Client: The target is bovine peptidoglycan recognition protein 1: QDCGSIVSRGKWGALASKCSQRLRQPVRYVVVSHTAGSVCNTPASCQRQAQNVQYYHVRERGWCDVGYNFLIGEDGLVYEGRGWNTLGAHSGPTWNPIAIGISFMGNYMHRVPPASALRAAQSLLACGAARGYLTPNYEVKGHRDVQQTLSPGDELYKIIQQWPHYRRV

My starting minibinder is: MSERDQIELEIERALDALNDAKSESERDDAAARALRLVAIMLRRGLGTPSYARRLLEQLEKLNAKRPNPHLRAAMRRLRRELAR

Predicted starting complex, target first:
Amino acid sequence: QDCGSIVSRGKWGALASKCSQRLRQPVRYVVVSHTAGSVCNTPASCQRQAQNVQYYHVRERGWCDVGYNFLIGEDGLVYEGRGWNTLGAHSGPTWNPIAIGISFMGNYMHRVPPASALRAAQSLLACGAARGYLTPNYEVKGHRDVQQTLSPGDELYKIIQQWPHYRRV
Amino acid sequence: MSERDQIELEIERALDALNDAKSESERDDAAARALRLVAIMLRRGLGTPSYARRLLEQLEKLNAKRPNPHLRAAMRRLRRELAR
């Protein structure tokens, strides 16, 4: 199977994707963002929050789908966005074609995600490397490393800088 | 959502507009809006000077390359709030 316990688009009620551009695998980079919006800590609330993020990206920013390849809830689950195969919209034209974008659902300027969310993100990336979606030596960037933004929030940014795969641009 | 969280969301949406901008004018206007929102946070006691200084530092590079009066005014206002 793919990377196991990912909540499928159908399960969280995603609108159908209109995206057709593909990533070239294996992908070398991962960019970590936060949504800056509400947190969610149950499967029901995180399904709704994933829908809200998709609505913003599709209806208000005019994109073909939610921009992130995956989203992470404080329920400790990974939510399928554009997935491993589809070019995302999360870090601009230089990075989108060469990176997997993952976004924690919440605002992490002043608080850290729970350990379960951090473990879910790291397990997703380990699985991606094991399955050949990511290179074995993939590099993690924070969203603020590659665009003008405060994402992924100060507290999450401090954490991801300690991850073994983190590298500055 | 708390008042602080709502303003921070609006800042992130202004930064989204900056990153989506199709012209330097649109980009600088979006950056100015983000700086004005941070100044409001400081005035209301919702933000910290370190947050404000970090955002100001990130956006000053835009103004150094090309002067924009809206961005310049927003930077001056934020600097005044930081000096209080």
């Amino acid at each position: 199977q793919d990377c196991g316990s990912i909540v499928s688009r159908g399960k969280w009620g995603a609108l159908a994707s209109k995206c057709s551009q593909r990533l070239r695998q294996p992908v070398r980079y991962v960019v970590v963002s936060h949504t800056a919006g509400s947190v969610c800590n149950t499967p029901a609330s995180c399904q709704r929050q994933a829908q809200n993020v998709q609505y913003y990206h599709v209806r208000e920013r005019g994109w073909c789908d939610v921009g992130y390849n995956f989203l992470i809830g404080e329920d400790g689950l990974v939510y399928e966005g554009r997935g491993w195969n589809t070019l995302g919209a999360h870090s601009g034209p230089t990075w989108n074609p060469i990176a997997i974008g993952i976004s924690f659902m919440g605002n992490y300027m002043h608080r850290v995600p729970p350990a379960s969310a951090l473990r879910a993100a790291q397990s997703l990336l380990a699985c991606g490397a094991a399955r050949g979606y990511l290179t074995p030596n993939y590099e993690v960037k924070g969203h603020r490393d590659v665009q003008q933004t405060l994402s992924p929030g100060d507290e999450l940014y401090k954490i991801i800088q300690q991850w073994p795969h983190y590298r500055r641009v | 959502m708390s008042e602080r969280d709502q303003i921070e969301l609006e800042i992130e949406r202004a930064l989204d507009a900056l990153n989506d901008a199709k012209s330097e004018s649109e980009r600088d206007d979006a950056a100015a809006r983000a700086l004005r929102l941070v100044a409001i946070m400081l005035r209301r006691g919702l933000g910290t000077p370190s947050y404000a200084r970090r955002l100001l530092e990130q956006l000053e590079k835009l103004n150094a390359k090309r002067p924009n009066p809206h961005l310049r005014a927003a930077m001056r206002r934020l600097r005044r709030e930081l000096a209080r």

Where does it sit?

Consultant: Its first and third helices meet a site including target H34–G37, Y56, R61, N107–H110 and Q147–D154. Every structure and outcome here comes from computation, with no laboratory measurement behind it.

Client: Binder A17, I40 and S50 have no steady target contacts. Following A17D, I40E and S50R, how does binding compare with the start?

Consultant: It is predicted to improve, and this variant becomes the baseline for further changes. D17 only grazes target R61, and the others make no lasting contact, so the contacts leave the gain unexplained.

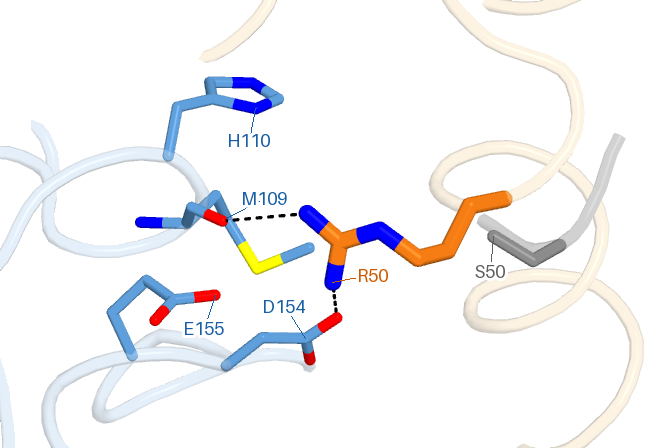
S50R near target M109, H110, D154 and E155, with the old side chain gray, the new orange and target residues blue. These views use one predicted model apiece and draw its polar contacts as dashes; the text follows the consensus of the predictions, so the two can differ.

Client: In helix 1, L15 rests on target T149, D16 bonds to target Y56 and R61, and N19 meets target Q147 and Q148. Will binding loosen after L15D, D16Y and N19Y?

Consultant: Yes, greatly, in the prediction, and the pose shifts. Y19 keeps the old contacts and Y16 reaches target W63 and Y68, but position 16 loses its salt bridge to target R61 and D15 hardly packs. Either loss could contribute.

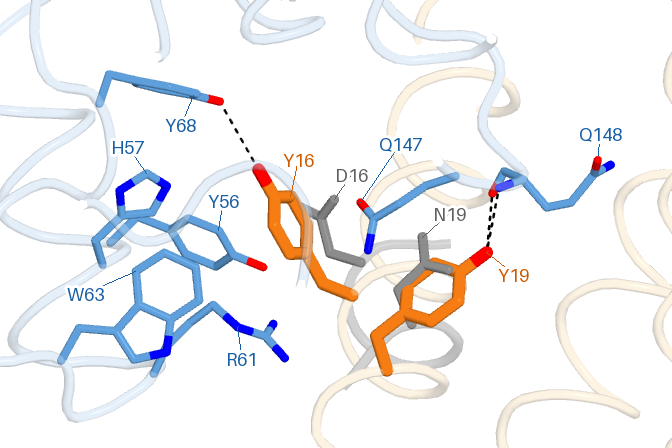
D16Y and N19Y with target Y56, R61, W63, Y68, Q147 and Q148.

Client: K61, in binder helix 3, skims target Q148. How does K61H change affinity?

Consultant: Predicted affinity is about unchanged, so the baseline stands. H61 hydrogen-bonds to target Q148, perhaps gaining little over bonding to water.

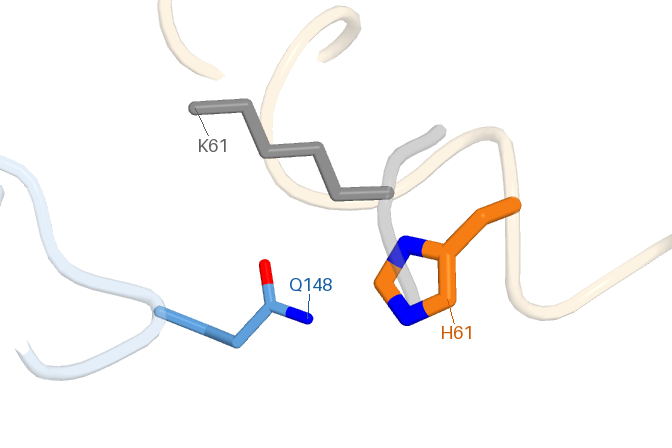
K61H beside target Q148.

Client: P69, in helix 4, has no steady target contact. How does P69A compare with the baseline?

Consultant: It is predicted to bind slightly better and is carried forward. A69 also lacks a partner, though binder L55 now meets target L150. Alanine may suit the helix better than proline.

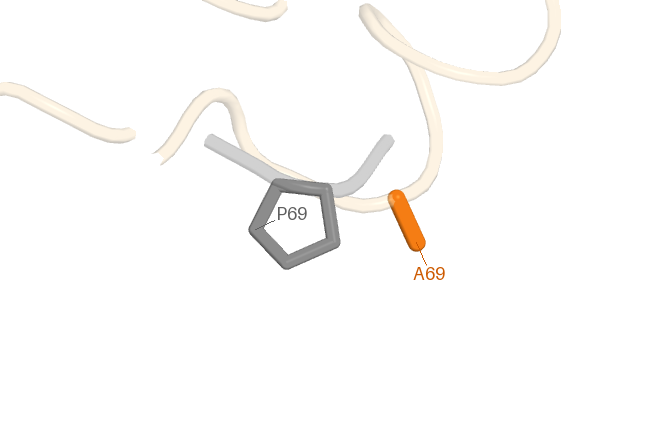
P69A, with the old binder overlaid on the new pose and no target residue nearby.

Client: D17 grazes target R61. Will reverting it, D17A, loosen binding?

Consultant: No, modelled binding is about as tight, and D17 stays. Alanine makes no steady contact, suggesting that the glancing one adds little here.

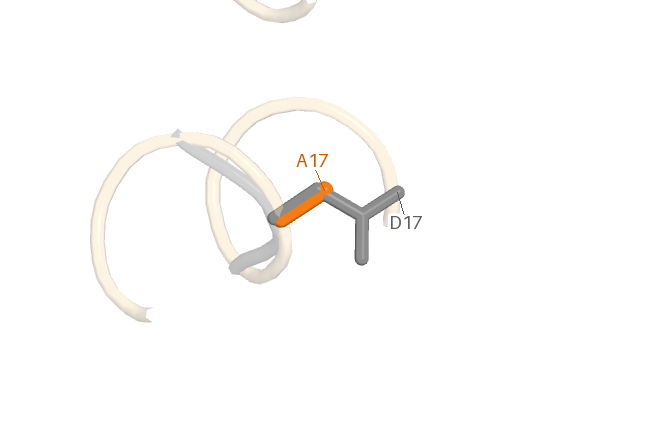
D17A, with no target residue close enough to draw.

Client: E12, in helix 1, hydrogen-bonds to target H34 and touches target A36. What does E12F do to affinity?

Consultant: It lowers predicted affinity. The ring lies against target H34, T35, A36 and S151 but cannot make glutamate's hydrogen bond, so this spot seems to prefer a polar partner.

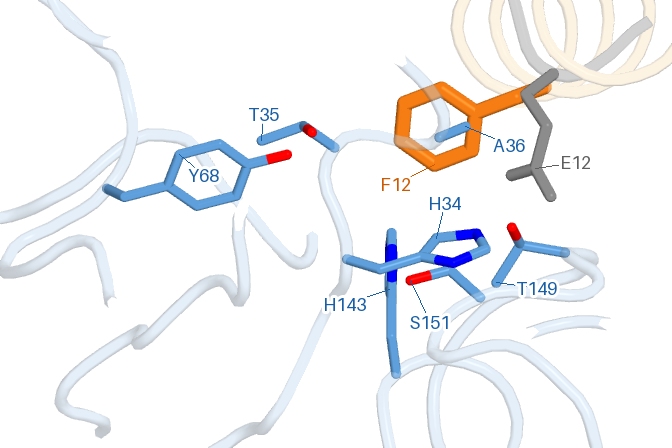
E12F among target H34, T35, A36 and S151.

Client: R50, in helix 3, now brushes target D154. How does R50S compare?

Consultant: Predicted binding is comparable, and R50 stays. Serine has no steady partner, so arginine apparently contributes little in this baseline.

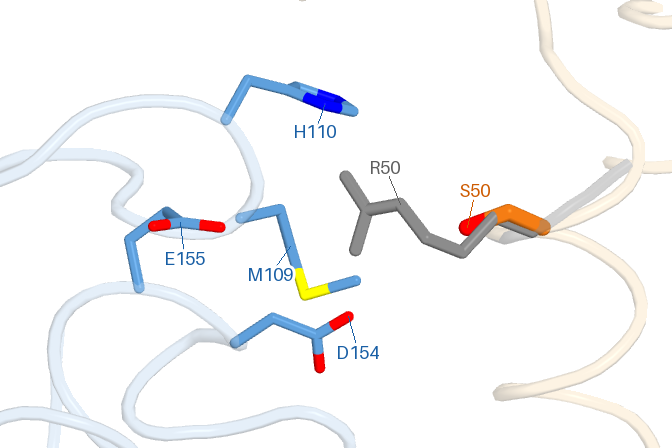
R50S near target M109, H110, D154 and E155.

Client: R13 lies against target Y56, L15 against target T149, and D16 forms a salt bridge with target R61. Will R13H, L15Q and D16N weaken binding?

Consultant: Yes, the predicted loss is large. H13 still meets target Y56, and Q15 hydrogen-bonds to target T149 and L150. N16 keeps the hydrogen bonds but loses the salt bridge. The missing charge or leucine's lost hydrophobic surface may matter, but neither is isolated.

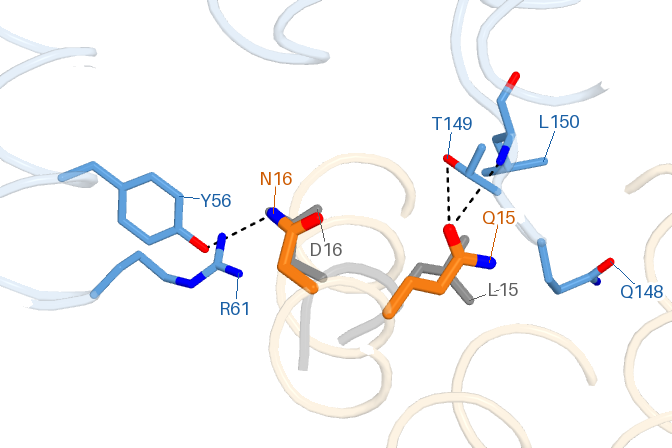
D16N and L15Q with target Y56, R61 and Q148–L150.

Client: D16 pairs with target R61; in helix 3, R54 forms a salt bridge with target D154 and Q58 touches target T149. How do D16V, R54H and Q58T affect affinity?

Consultant: Computed affinity falls. V16 still touches target R61, H54 skims target L150, and T58 meets target Q148. Losing both salt bridges is a plausible cause.

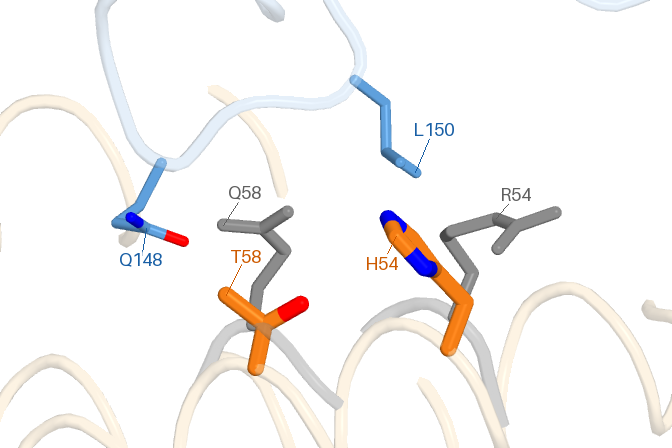
R54H and Q58T near target Q148 and L150, with the old binder overlaid on the new pose.

Client: L15 rests on target T149, loop residue T48 has no steady partner, and L62 brushes target Q148. How does a variant with L15Q, T48A and L62F compare?

Consultant: It is predicted to bind worse, in a shifted pose. Q15 moves to target Q148, while A48 and F62 make no lasting contact. Lost leucine packing may be part of it.

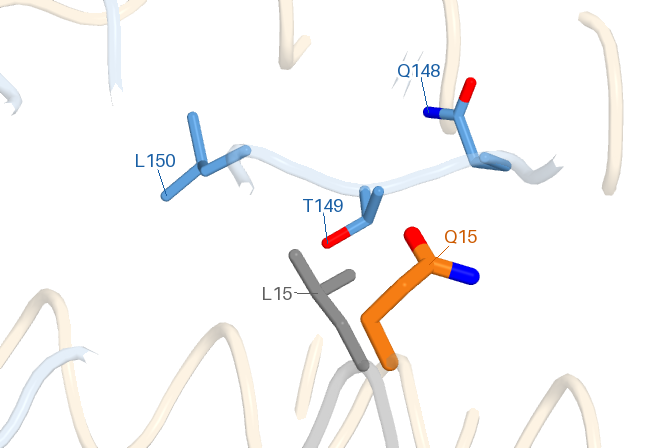
L15Q beside target Q148, T149 and L150.

Client: Binder E3 and R66 lack steady partners, while R54 contacts target L150 and D154. Will E3P, R54A and R66A loosen binding?

Consultant: Yes, sharply, by prediction. A54 loses target D154, and P3 and A66 remain unengaged. Proline might also disturb the start of helix 1.

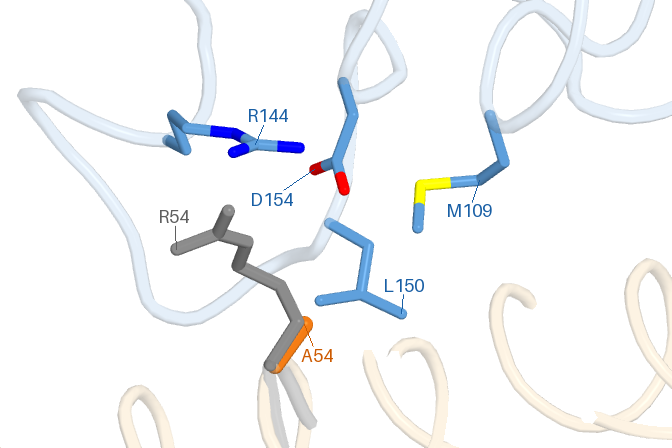
R54A with target M109, R144, L150 and D154.

Client: What about affinity with E3P, L15M and R54V, replacing that unengaged glutamate and the partners of target T149 and D154?

Consultant: Modelled affinity drops steeply. M15 meets target Q148 instead, and V54 touches only target L150. Either lost partner, or the proline, could be responsible.

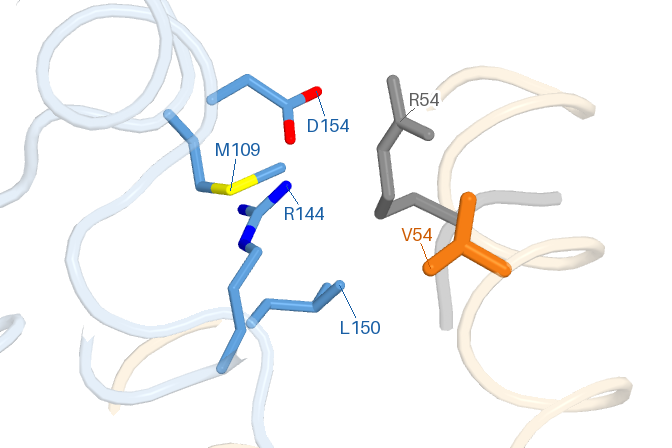
R54V with target M109, R144, L150 and D154.

Client: R54 pairs with target D154 but also sits near the positive target R144. How does R54S alone compare?

Consultant: It is expected to bind comparably, so R54 stays. Serine hydrogen-bonds to target D154 and removes the like-charge encounter, which may offset the lost salt bridge.

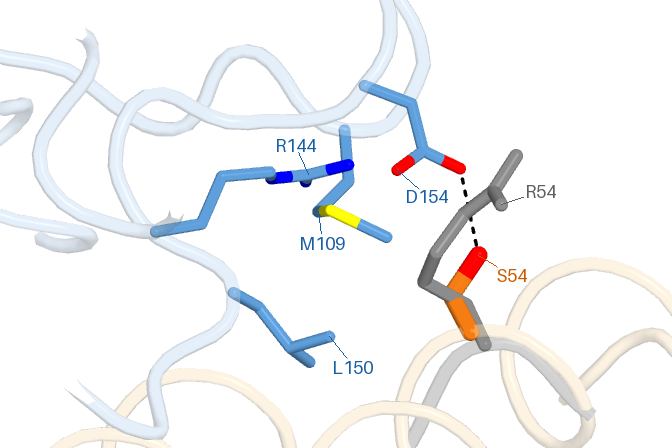
R54S with target M109, R144, L150 and D154.

Client: Will R54N, replacing that same partner of target D154, make binding less tight?

Consultant: Yes, predicted binding weakens. Asparagine finds no steady contact. Taken with serine, this suggests that engaging target D154 matters more than carrying a positive charge.

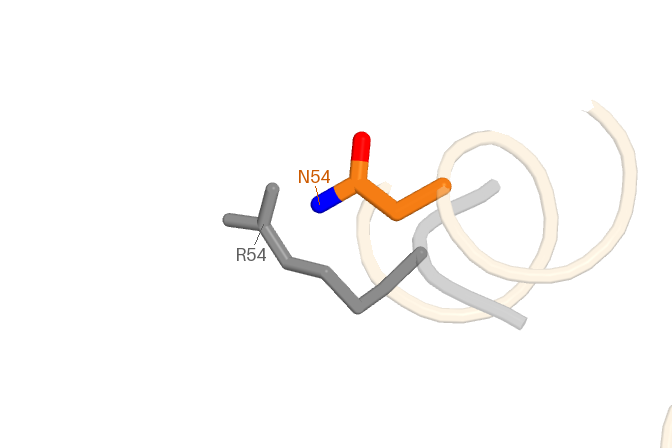
R54N, with the old binder overlaid on the new pose and no target residue nearby.

Client: R13 lies against target Y56. How does R13Y change affinity?

Consultant: It raises predicted affinity and becomes the baseline. Y13 also lies against target Y56, where an aromatic ring probably fits better. Contacts rearrange too: binder R50 engages target M109 and D154, while binder L15 loses its packing and D16 its hydrogen bonds.

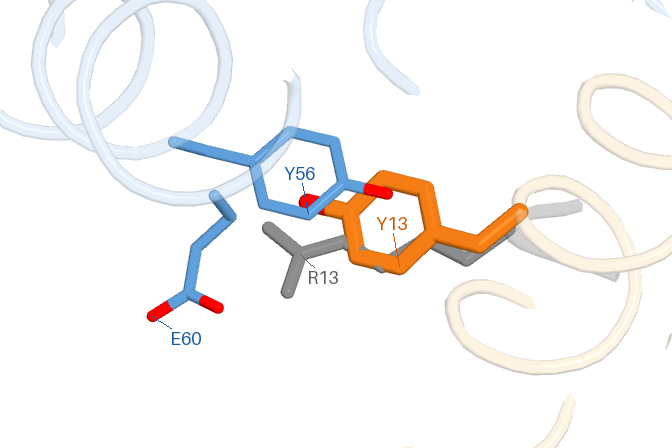
R13Y with target Y56 and E60.

Client: D17 now forms a salt bridge with target R61. How does D17E compare?

Consultant: Computed binding is similar, so D17 stays. The longer glutamate only skims target Y56 and R61, but binder L15 regains target T149, possibly compensating.

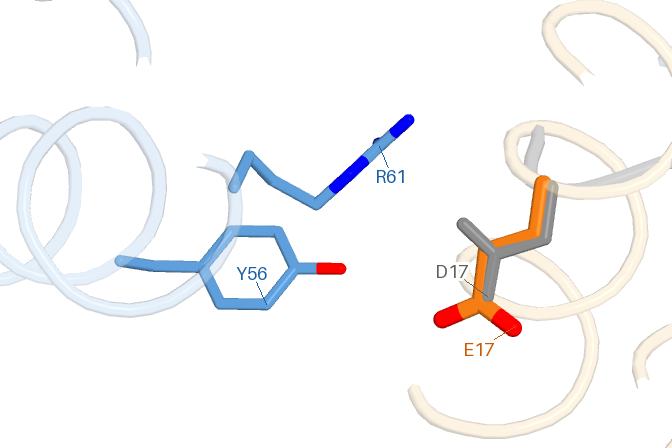
D17E near target Y56 and R61.

Client: L15 now grazes target Q148–L150, R50 bonds to target M109, D154 and E155, and Q58 to target T149's backbone. Will L15Y, R50K and Q58A loosen binding?

Consultant: Yes, it is predicted to be far weaker. Y15 packs against target Q148 and T149, K50 keeps only the bridge to target D154, and A58 touches target Q148 without a hydrogen bond. Lost polar bonds may outweigh the added packing.

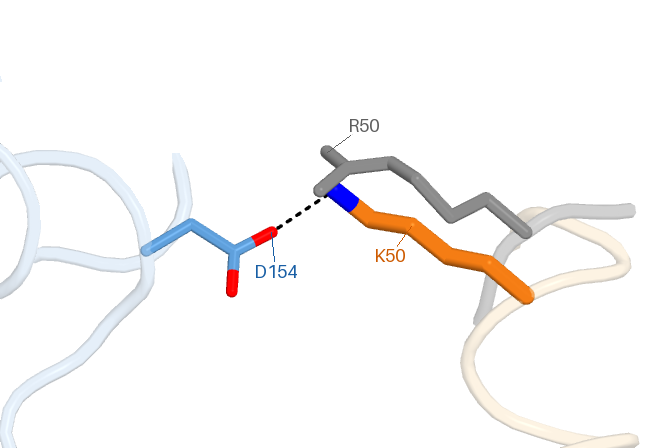
R50K near target D154, with the old binder overlaid on the new pose.

Client: Which design is best overall?

Consultant: The one carrying R13Y, A17D, I40E, S50R and P69A, predicted to bind far better than the start, with a confidently modelled interface: MSERDQIELEIEYALDDLNDAKSESERDDAAARALRLVAEMLRRGLGTPRYARRLLEQLEKLNAKRPNAHLRAAMRRLRRELAR

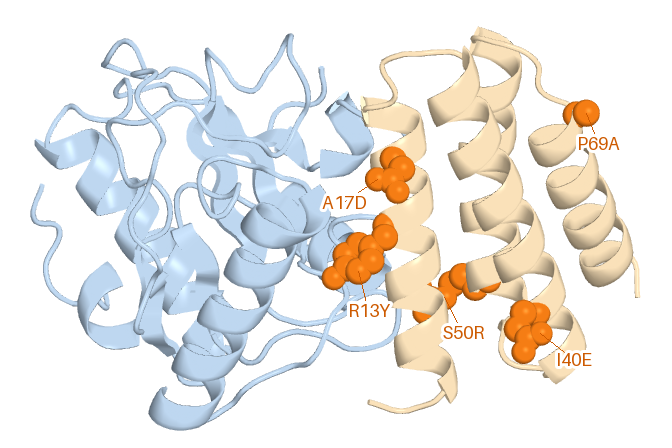
The final complex, with the target pale blue, the binder pale orange and side chains differing from the start as orange spheres.

Client: What does this target want from a binder?

Consultant: From single changes, the predictions favor a hydrogen-bonding glutamate at 12 for target H34, tyrosine at 13 against target Y56, and arginine or serine at 54 engaging target D154. The best model also has acids at 17 and 20 facing target R61, R50 facing target D154 and E155, and Q58 bonding to target T149, though their separate value is less certain. Binder E8 and Y51 contact the target's N107–H110 loop but are never varied.

The predictions argue against phenylalanine at 12 and side chains at 54 that lose target D154. Every variant replacing binder L15 or D16, or adding proline at 3, also fares worse, but always alongside other changes, so those warnings are tentative.